# Designing a minibinder for a SelB C-terminal domain-containing protein

The target is a SelB C-terminal domain-containing protein from Burkholderiales.

Target sequence: ARARARGEPEERVRQVLRKLLRRGEVAQVVKDLFYHRERVAELVALAIDLAARPEGLNAAAFRDATGLGRKRAIQILEFFDRTGLTRRLRDTHVLRNDSAYLGAGQAVS

Starting binder: GMSEEERERRRKELREEIIELWWLGLGVQQKLSELAEKASGEVSEEIKIIARLLRRIFKRKLQELIEKYRSV

Predicted structure:
């Protein structure tokens, strides 16, 4: 049997989170932030609605709509960019995620 | 034409479809990432290729739904 280590409770927590990730019950937004599907769905719905407004989806609007802190709002918006829901356009995030923009080293004709 | 009530119902349906598809894409990408980490060399690279192809498909389908949402 293995010796009891200070890391056993931490390892159990990691195992639970990994299990939940495999089951599709949570999303990992940043290393130490996990949300259940229901919470993420609420955040996505707000983002979609804000992106349709003239002001667009920006960190201040998202923070105000969600009641989150500024740092957390930015982390979530960047998660949406990274995962393909949105794309960054200056200070806003847009719901398009196509590759119509030119990549470095490609020509348009 | 649609009434405003019908448009709002349609927007809600499309939002739900967008969320479902995006969530499915997350789950698939997470699973493939886990498998790629466990696999060695050549198999790991093949899994990463599959993940990239699926990500492009998910992004295209998501964009199609978003365009429908915007046109309501």
């Amino acid at each position: 049997a293995r010796a009891r280590a200070r890391g056993e409770p931490e390892e159990r927590v990691r195992q639970v989170l990994r299990k939940l990730l495999r089951r599709g019950e949570v999303a990992q937004v940043v290393k130490d932030l996990f949300y259940h599907r229901e919470r993420v769905a609420e955040l996505v719905a707000l983002a979609i609605d804000l992106a349709a407004r003239p002001e667009g989806l920006n960190a201040a609007a998202f923070r105000d709509a969600t009641g989150l802190g500024r740092k957390r709002a930015i982390q979530i918006l960047e998660f949406f960019d990274r995962t393909g829901l949105t794309r960054r356009l200056r200070d806003t995030h847009v719901l398009r995620n196509d590759s119509a923009y030119l990549g470095a080293g490609q020509a348009v004709s | 034409g649609m009434s405003e009530e019908e448009r709002e119902r349609r927007r809600k349906e499309l939002r739900e479809e967008i969320i479902e598809l995006w969530w499915l894409g997350l789950g698939v990408q997470q699973k493939l990432s886990e498998l790629a980490e466990k696999a060695s060399g050549e198999v790991s690279e093949e899994i990463k290729i599959i993940a990239r192809l699926l990500r492009r498909i998910f992004k295209r389908k998501l964009q199609e739904l978003i365009e429908k949402y915007r046109s309501v």

Every structure and binding effect described here is a computer prediction, not a measurement.

## The binder's first helix and its flanks

Q: Binder Ile19 rests against target Ala41, Val44 and Ala45, while binder Gln30 grazes target Leu21. What do Ile19Arg and Gln30His do together?

A: They are predicted to be severely damaging compared with the starting design, our incumbent. No reliable binding arrangement emerges. A charge on that nonpolar patch is a plausible cause, though neither replacement is isolated.

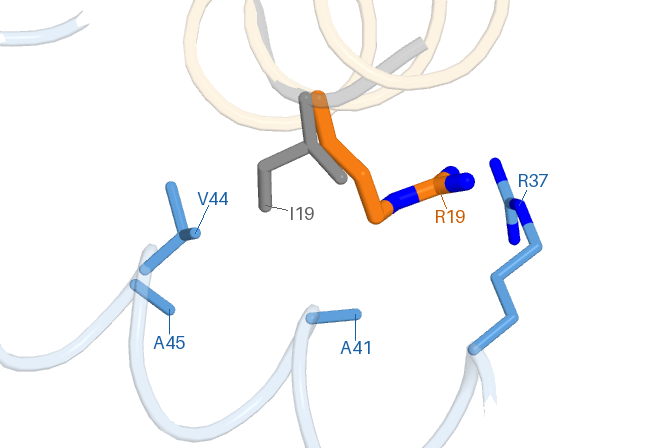
Ile19Arg, overlaid on the incumbent's pose near target Arg37, Ala41, Val44 and Ala45, with the old side chain gray, the new orange and target residues blue. Throughout, dashed lines are the polar contacts of just the one model drawn; the text counts only contacts that most of the models share.

Q: Binder Lys38 has no lasting contact with the target. Does Lys38Arg matter?

A: It is predicted to be tolerated, with no real change, so the incumbent stays. Arginine keeps the charge and likewise finds no stable partner.

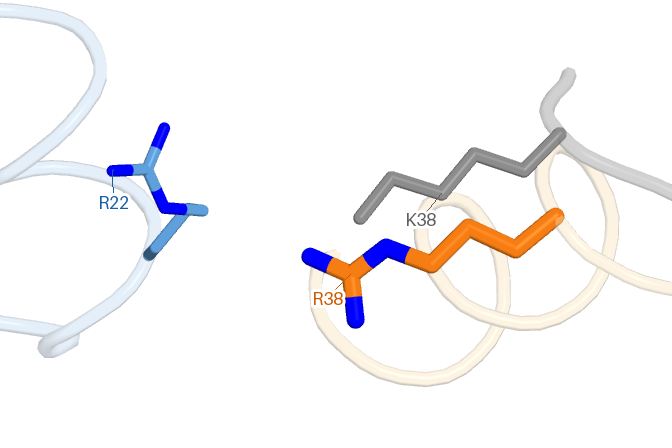
Lys38Arg beside target Arg22.

Q: What if Ile19Arg, at the same nonpolar patch, comes with Glu20Asn, where the binder's glutamate brushes target Arg37?

A: The variant is expected to hurt badly and cannot be placed on the target with confidence. Arg19 is common to both heavy losses, suggesting that the patch accommodates a long, charged side chain poorly.

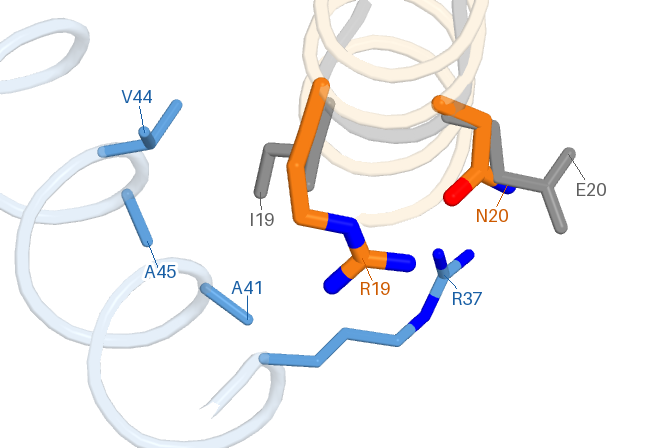
Ile19Arg and Glu20Asn with target Arg37, Ala41, Val44 and Ala45.

Q: Binder Lys31 only skims target Arg22. How does Lys31Gln fare?

A: It is inferior by the score and is dropped. Gln31 hydrogen-bonds to the backbone of target Arg22, while binder Tyr69 loses its hydrogen bond to target Asp49. This exchange does not clearly explain the result.

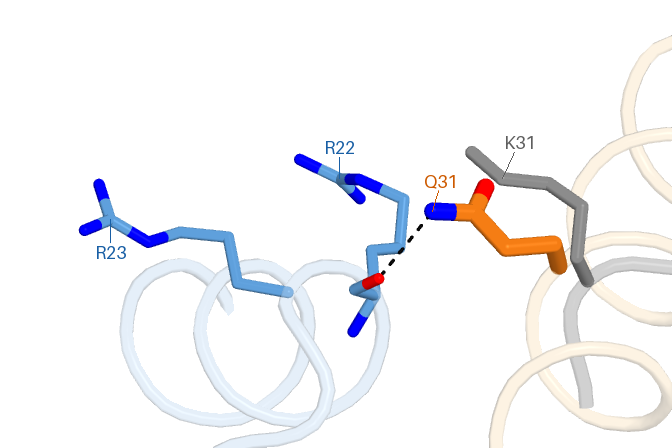
Lys31Gln near target Arg22 and Arg23.

Q: Binder Arg15 lies against target Ile48 and forms a salt bridge with Asp49; binder Leu62 contacts target Leu85. What follows from Arg15Asn with Leu62Asp?

A: The pair is predicted to destabilize the complex greatly, leaving no dependable pose. Asparagine cannot form the salt bridge, and aspartate suits a leucine neighbor poorly, so either could be responsible.

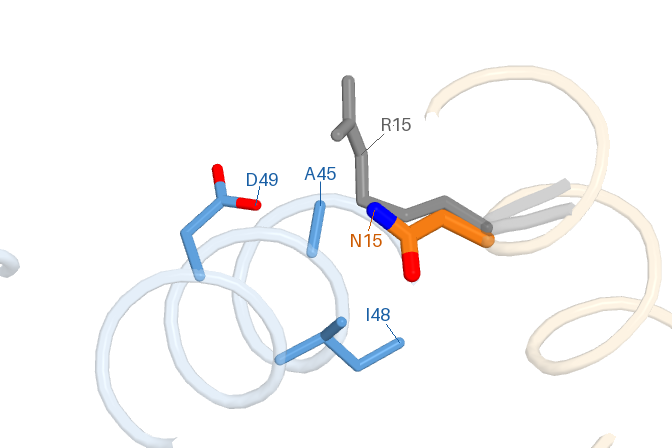
Arg15Asn, overlaid on the incumbent's pose, with target Ala45, Ile48 and Asp49.

Q: How about Arg15Lys, at that same salt bridge, together with Lys38Arg, which replaces a residue out of steady contact?

A: This is predicted to improve binding and becomes the incumbent. Lys15 keeps the bridge to target Asp49 and lies along Ala45 and Ile48, although binder Tyr69 loses its hydrogen bond. Since Lys38Arg alone was neutral, the gain probably comes from lysine's fit against the target helix.

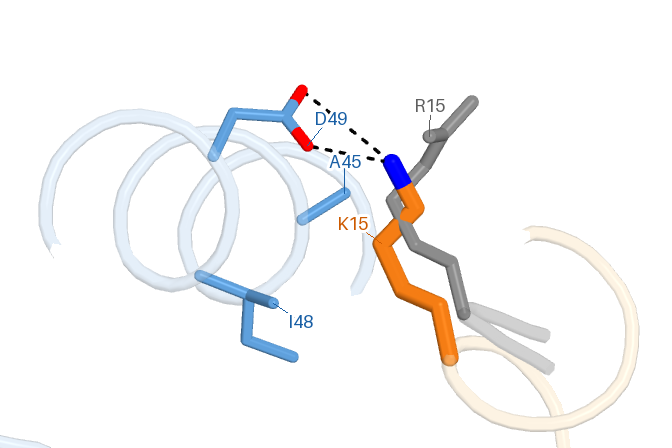
Arg15Lys with target Ala45, Ile48 and Asp49.

## The central hydrophobic surface

Q: Binder Trp22 sits among target Val40, Val44, Phe79, Phe80, Thr83 and Leu85, hydrogen-bonding to Thr83. What does Trp22Phe do?

A: It is predicted to be advantageous and is carried forward. Phe22 keeps those neighbors without the hydrogen bonds. Elsewhere, binder Trp23 reaches target His36, and binder Gln30 and Lys59 bond to the backbones of target Gln28 and Arg82, respectively. The smaller ring may let the binder settle more comfortably.

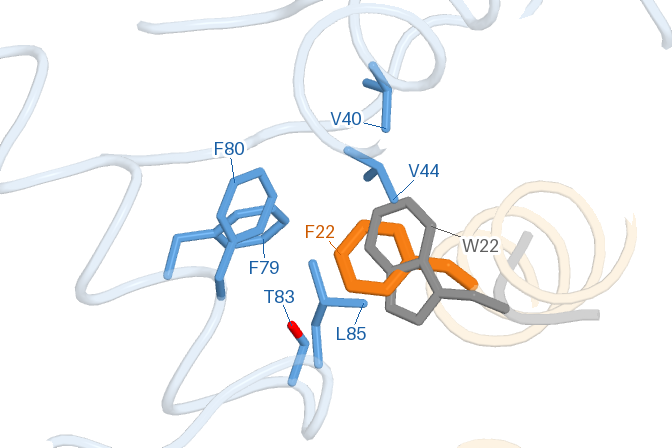
Trp22Phe among target Val40, Val44, Phe79, Phe80, Thr83 and Leu85.

Q: Binder Trp23 covers target Glu25, Val26, Ala27, His36, Arg37 and Val40. Binder Lys59 bonds to the backbone of target Arg82 and touches Thr83 and Gly84. What happens with Trp23Ala and Lys59Ser?

A: Binding is predicted to be impaired, and the incumbent stands. Ala23 only grazes target Arg37, and Ser59 has no persistent contact. Losing the broad indole surface seems costly, but this variant cannot separate the two effects.

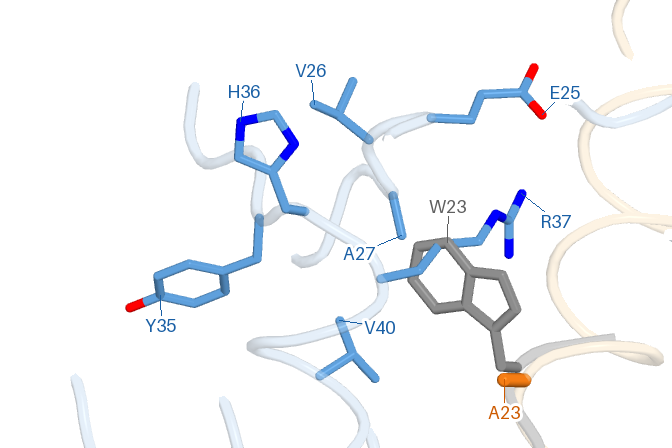
Trp23Ala with target Glu25, Val26, Ala27, Tyr35, His36, Arg37 and Val40.

Q: Binder Leu26 nestles against target Ala27 and Phe79. What is the effect of Leu26Phe?

A: It is expected to hurt and is set aside. Phe26 has the same partners, but binder Trp23 loses target Ala27, among other rearrangements. The ring may fit this space less well than leucine and disturb its neighbor.

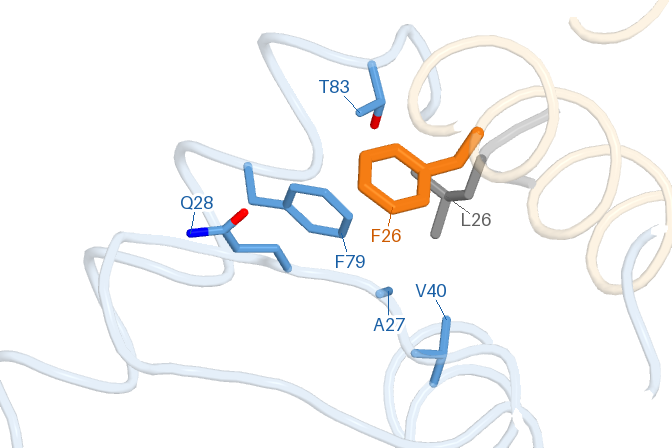
Leu26Phe with target Ala27, Gln28, Val40, Phe79 and Thr83.

## Around the target's Leu21 and Gln28

Q: Binder Val28 brushes target Leu21. Binder Gln30 contacts target Ala27 and Gln28, bonding to the latter's backbone. How do Val28Trp and Gln30Leu perform?

A: The variant is far inferior by the score. The binder shifts, Trp28 finds no lasting partner, and Leu30 turns to target Leu21. Binder Trp23 also loses target His36. Leucine cannot make glutamine's hydrogen bond, which may account for part of the loss.

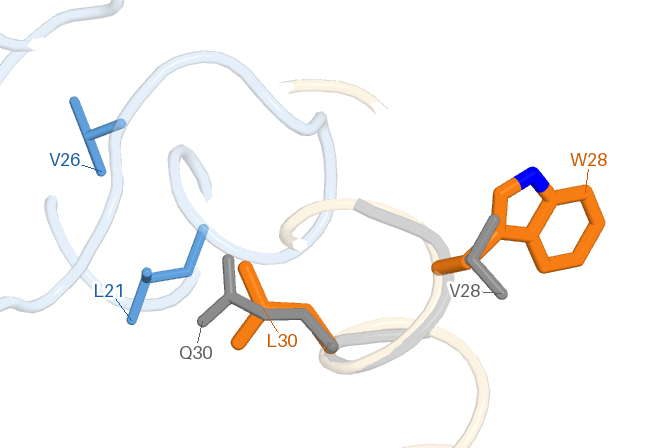
Gln30Leu and Val28Trp near target Leu21 and Val26, with the incumbent overlaid on the variant's pose.

Q: Starting again from binder Val28 by target Leu21 and binder Gln30 by target Gln28, what about Val28Phe and Gln30Met?

A: These are predicted to destabilize the complex and are not kept. The pose moves again, Phe28 makes no steady contact, and Met30 touches target Ala27 without the hydrogen bond. Either the added bulk or the missing polar group could be to blame.

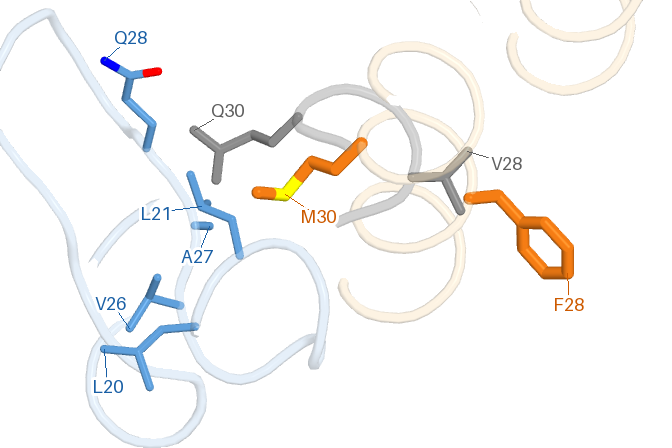
Gln30Met and Val28Phe with target Leu20, Leu21, Val26, Ala27 and Gln28.

Q: Now Gln30Leu, at that backbone bond, is paired with Glu67Tyr, where the binder's glutamate skims target Asn97. What results?

A: The combination is predicted to be damaging, leaving the incumbent in place. Leu30 meets target Leu21, and Tyr67 meets target Ser99. Every variant lacking Gln30's bond to target Gln28 since it formed has lost ground, suggesting it matters, though each carries another replacement.

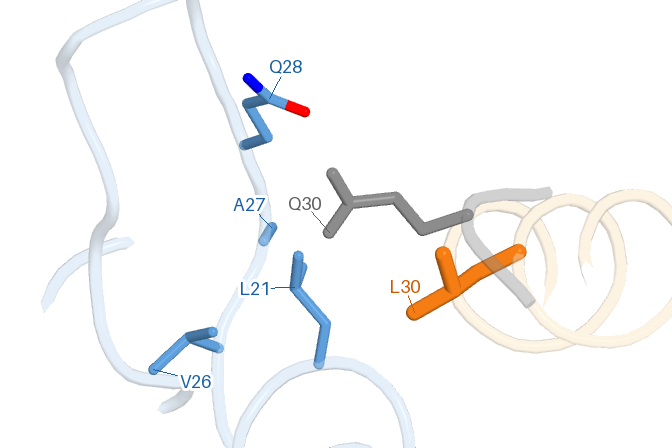
Gln30Leu with target Leu21, Val26, Ala27 and Gln28.

## The binder's second helix and the target's loops

Q: What does Glu67Ser do alone, at that light contact with target Asn97?

A: It is predicted to stabilize the complex and becomes the incumbent. Ser67 still only brushes Asn97, while binder Glu20 gains a salt bridge to target Arg6. Removing a negative charge near target Asp98 might help, but the local contacts offer little explanation.

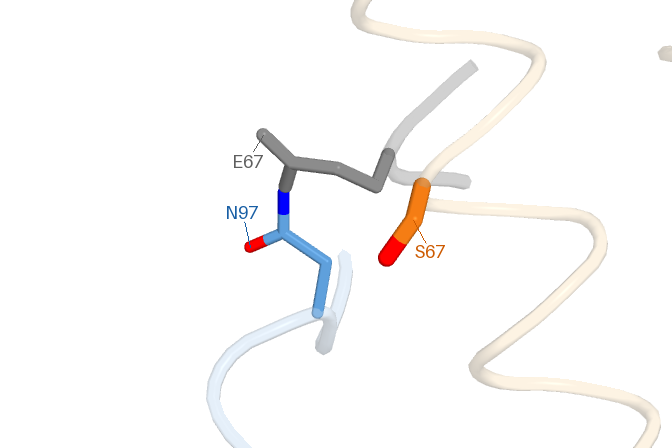
Glu67Ser beside target Asn97.

Q: Binder Lys31 now has no steady partner, and binder Gln63 leans on target Arg96. How do Lys31Gln and Gln63Asn fare together?

A: The pair is superior by the score, and both are kept. Gln31 lies against target Arg22 and bonds to its backbone; Asn63 lightly touches the target from Arg96 to Ser99. Binder Glu34 gains target Leu21 and Arg22, while binder Glu20 loses its salt bridges. Lys31Gln alone was unfavorable earlier, so the benefit may depend on Asn63 or on the intervening replacements.

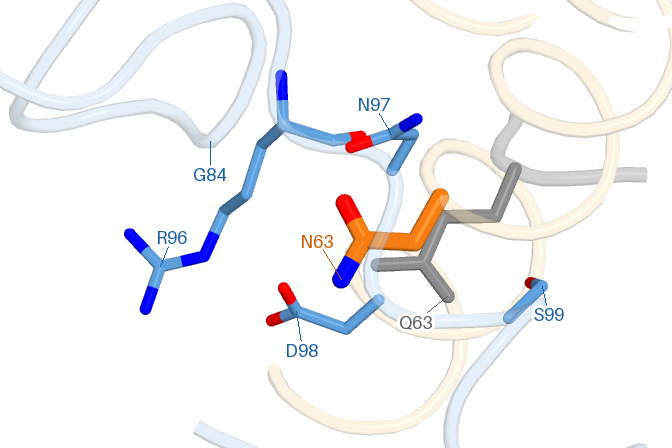
Gln63Asn with target Gly84, Arg96, Asn97, Asp98 and Ser99.

Q: Binder Lys59 bonds to the backbone of target Arg82 and rests on Thr83. What does Lys59Ser do by itself?

A: It is predicted to be tolerated, with no gain to displace the incumbent. Ser59 gives up both contacts and grazes target Leu102. They appear dispensable, which points to Trp23Ala as the likelier cause of the earlier paired loss.

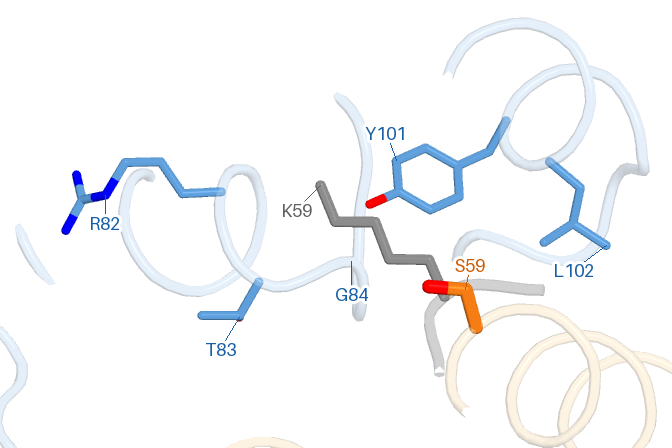
Lys59Ser with target Arg82, Thr83, Gly84, Tyr101 and Leu102.

## The hydrophobic center and its rim

Q: Binder Trp23 spans the target's surface from Glu25 to Val40, and binder Leu26 touches target Ala27 and Phe79. What comes of Trp23Ala with Leu26Val?

A: They are predicted to impair binding sharply. Ala23 retains only target Arg37, and Val26 contacts target Phe79 and Thr83. The binder shifts, and its Gln30 loses the bond to target Gln28. Shrinking both neighbors probably leaves too little surface to hold the helix in position.

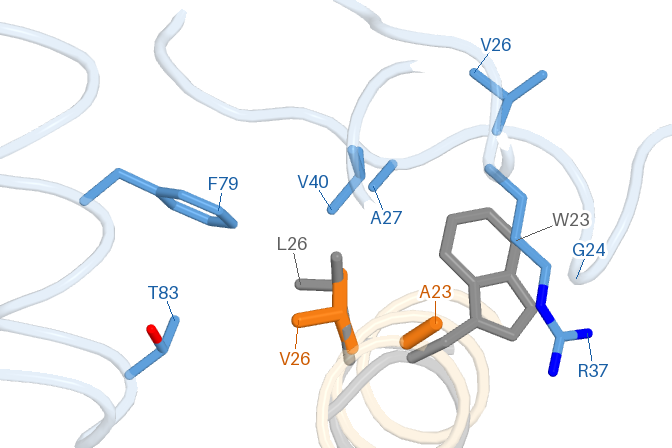
Trp23Ala and Leu26Val with target Gly24, Val26, Ala27, Arg37, Val40, Phe79 and Thr83.

Q: Binder Arg55 also hydrogen-bonds to the backbone of target Arg82. What is the effect of Arg55Ala?

A: Predicted binding is essentially unchanged, and the incumbent remains. Ala55 has no lasting target contact. The lost bond may be worth little, or binder Lys59 may cover for it.

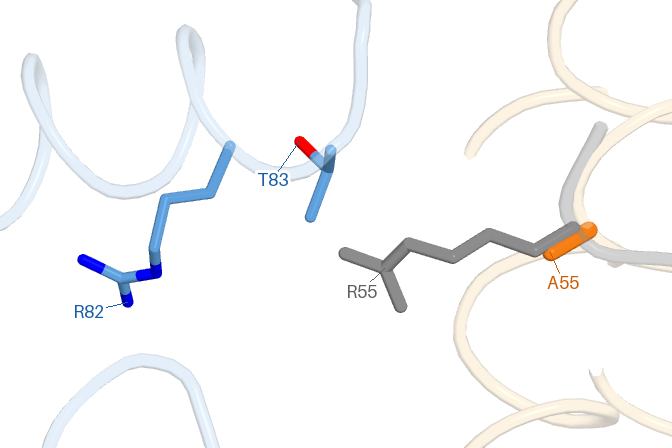
Arg55Ala near target Arg82 and Thr83.

Q: Binder Gly27 makes no steady contact with the target. Does Gly27Val change anything?

A: It is about level by the score and is not adopted. Val27 reaches target Gly24, so there seems to be room for a side chain but little to gain from this one.

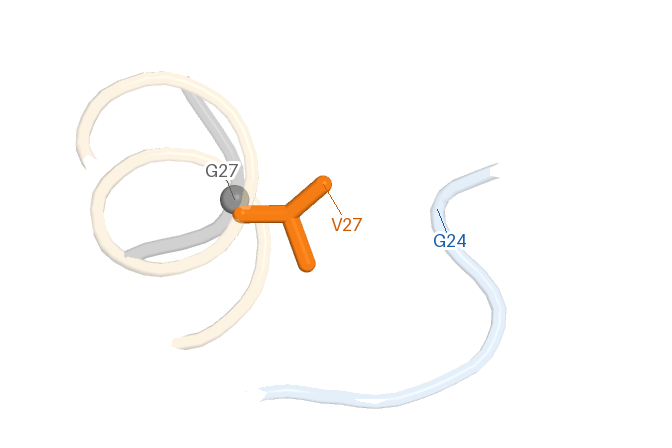
Gly27Val beside target Gly24.

Q: What about Leu26Glu, where the binder's leucine meets target Ala27 and Phe79?

A: It is expected to hurt, so Leu26 stays. Glu26 touches target Phe79 and Thr83 but leaves Ala27, and binder Lys15 loses target Ala45. A carboxylate is probably ill suited to this largely nonpolar site.

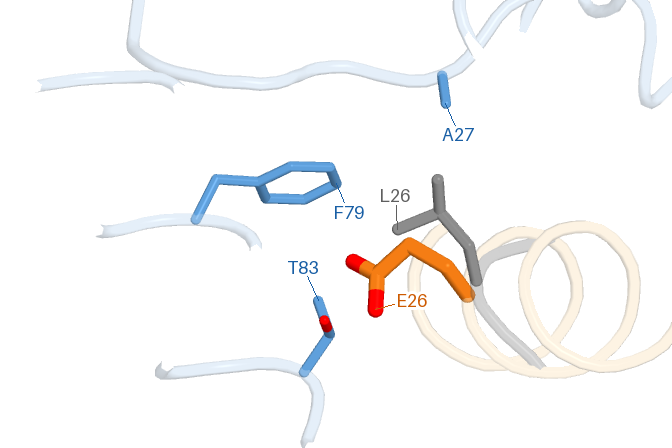
Leu26Glu with target Ala27, Phe79 and Thr83.

## What the target wants from a binder

The best design carries Arg15Lys, Trp22Phe, Lys31Gln, Lys38Arg, Gln63Asn and Glu67Ser. It is predicted to bind far better than the starting design, with a confidently modelled interface.

Final binder: GMSEEERERRRKELKEEIIELFWLGLGVQQQLSELAERASGEVSEEIKIIARLLRRIFKRKLNELISKYRSV

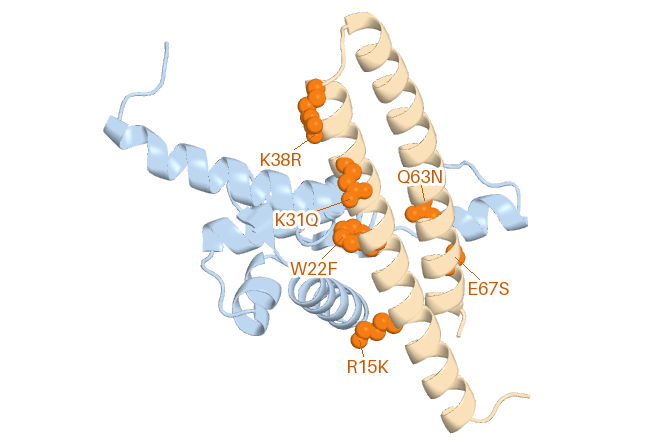
The final complex, with the target pale blue, the binder pale orange and side chains that differ from the start as orange spheres.

The predictions favor a closely fitted hydrophobic face on the binder's first helix: Ile19 against target Ala41, Val44 and Ala45; phenylalanine rather than tryptophan at 22, beside target Phe79 and Phe80; the broad ring of Trp23 over target Val26 and Arg37; and Leu26 against target Ala27 and Phe79.

Around that core, they favor binder Lys15 paired with target Asp49, and binder Gln30 bonded to the backbone of target Gln28. The final model also has binder Gln31 bonded to the backbone of target Arg22, and binder Glu34 bridging target Arg18 and Arg22. On the second helix, Ile66 contacts target Leu85 and Leu95, and a small polar Ser67 now bonds to the backbone of target Asn97. Binder positions 27, 38, 55 and 59 each accept the single replacement tried.

The modelling argues against charges at binder positions 19 and 26, a larger ring at 26, and shrinking Trp23. Aromatics at 28, nonpolar residues at 30, and Asn15 with Asp62 also look unfavorable, although these, like Arg19 and Ala23, were seen only in paired replacements.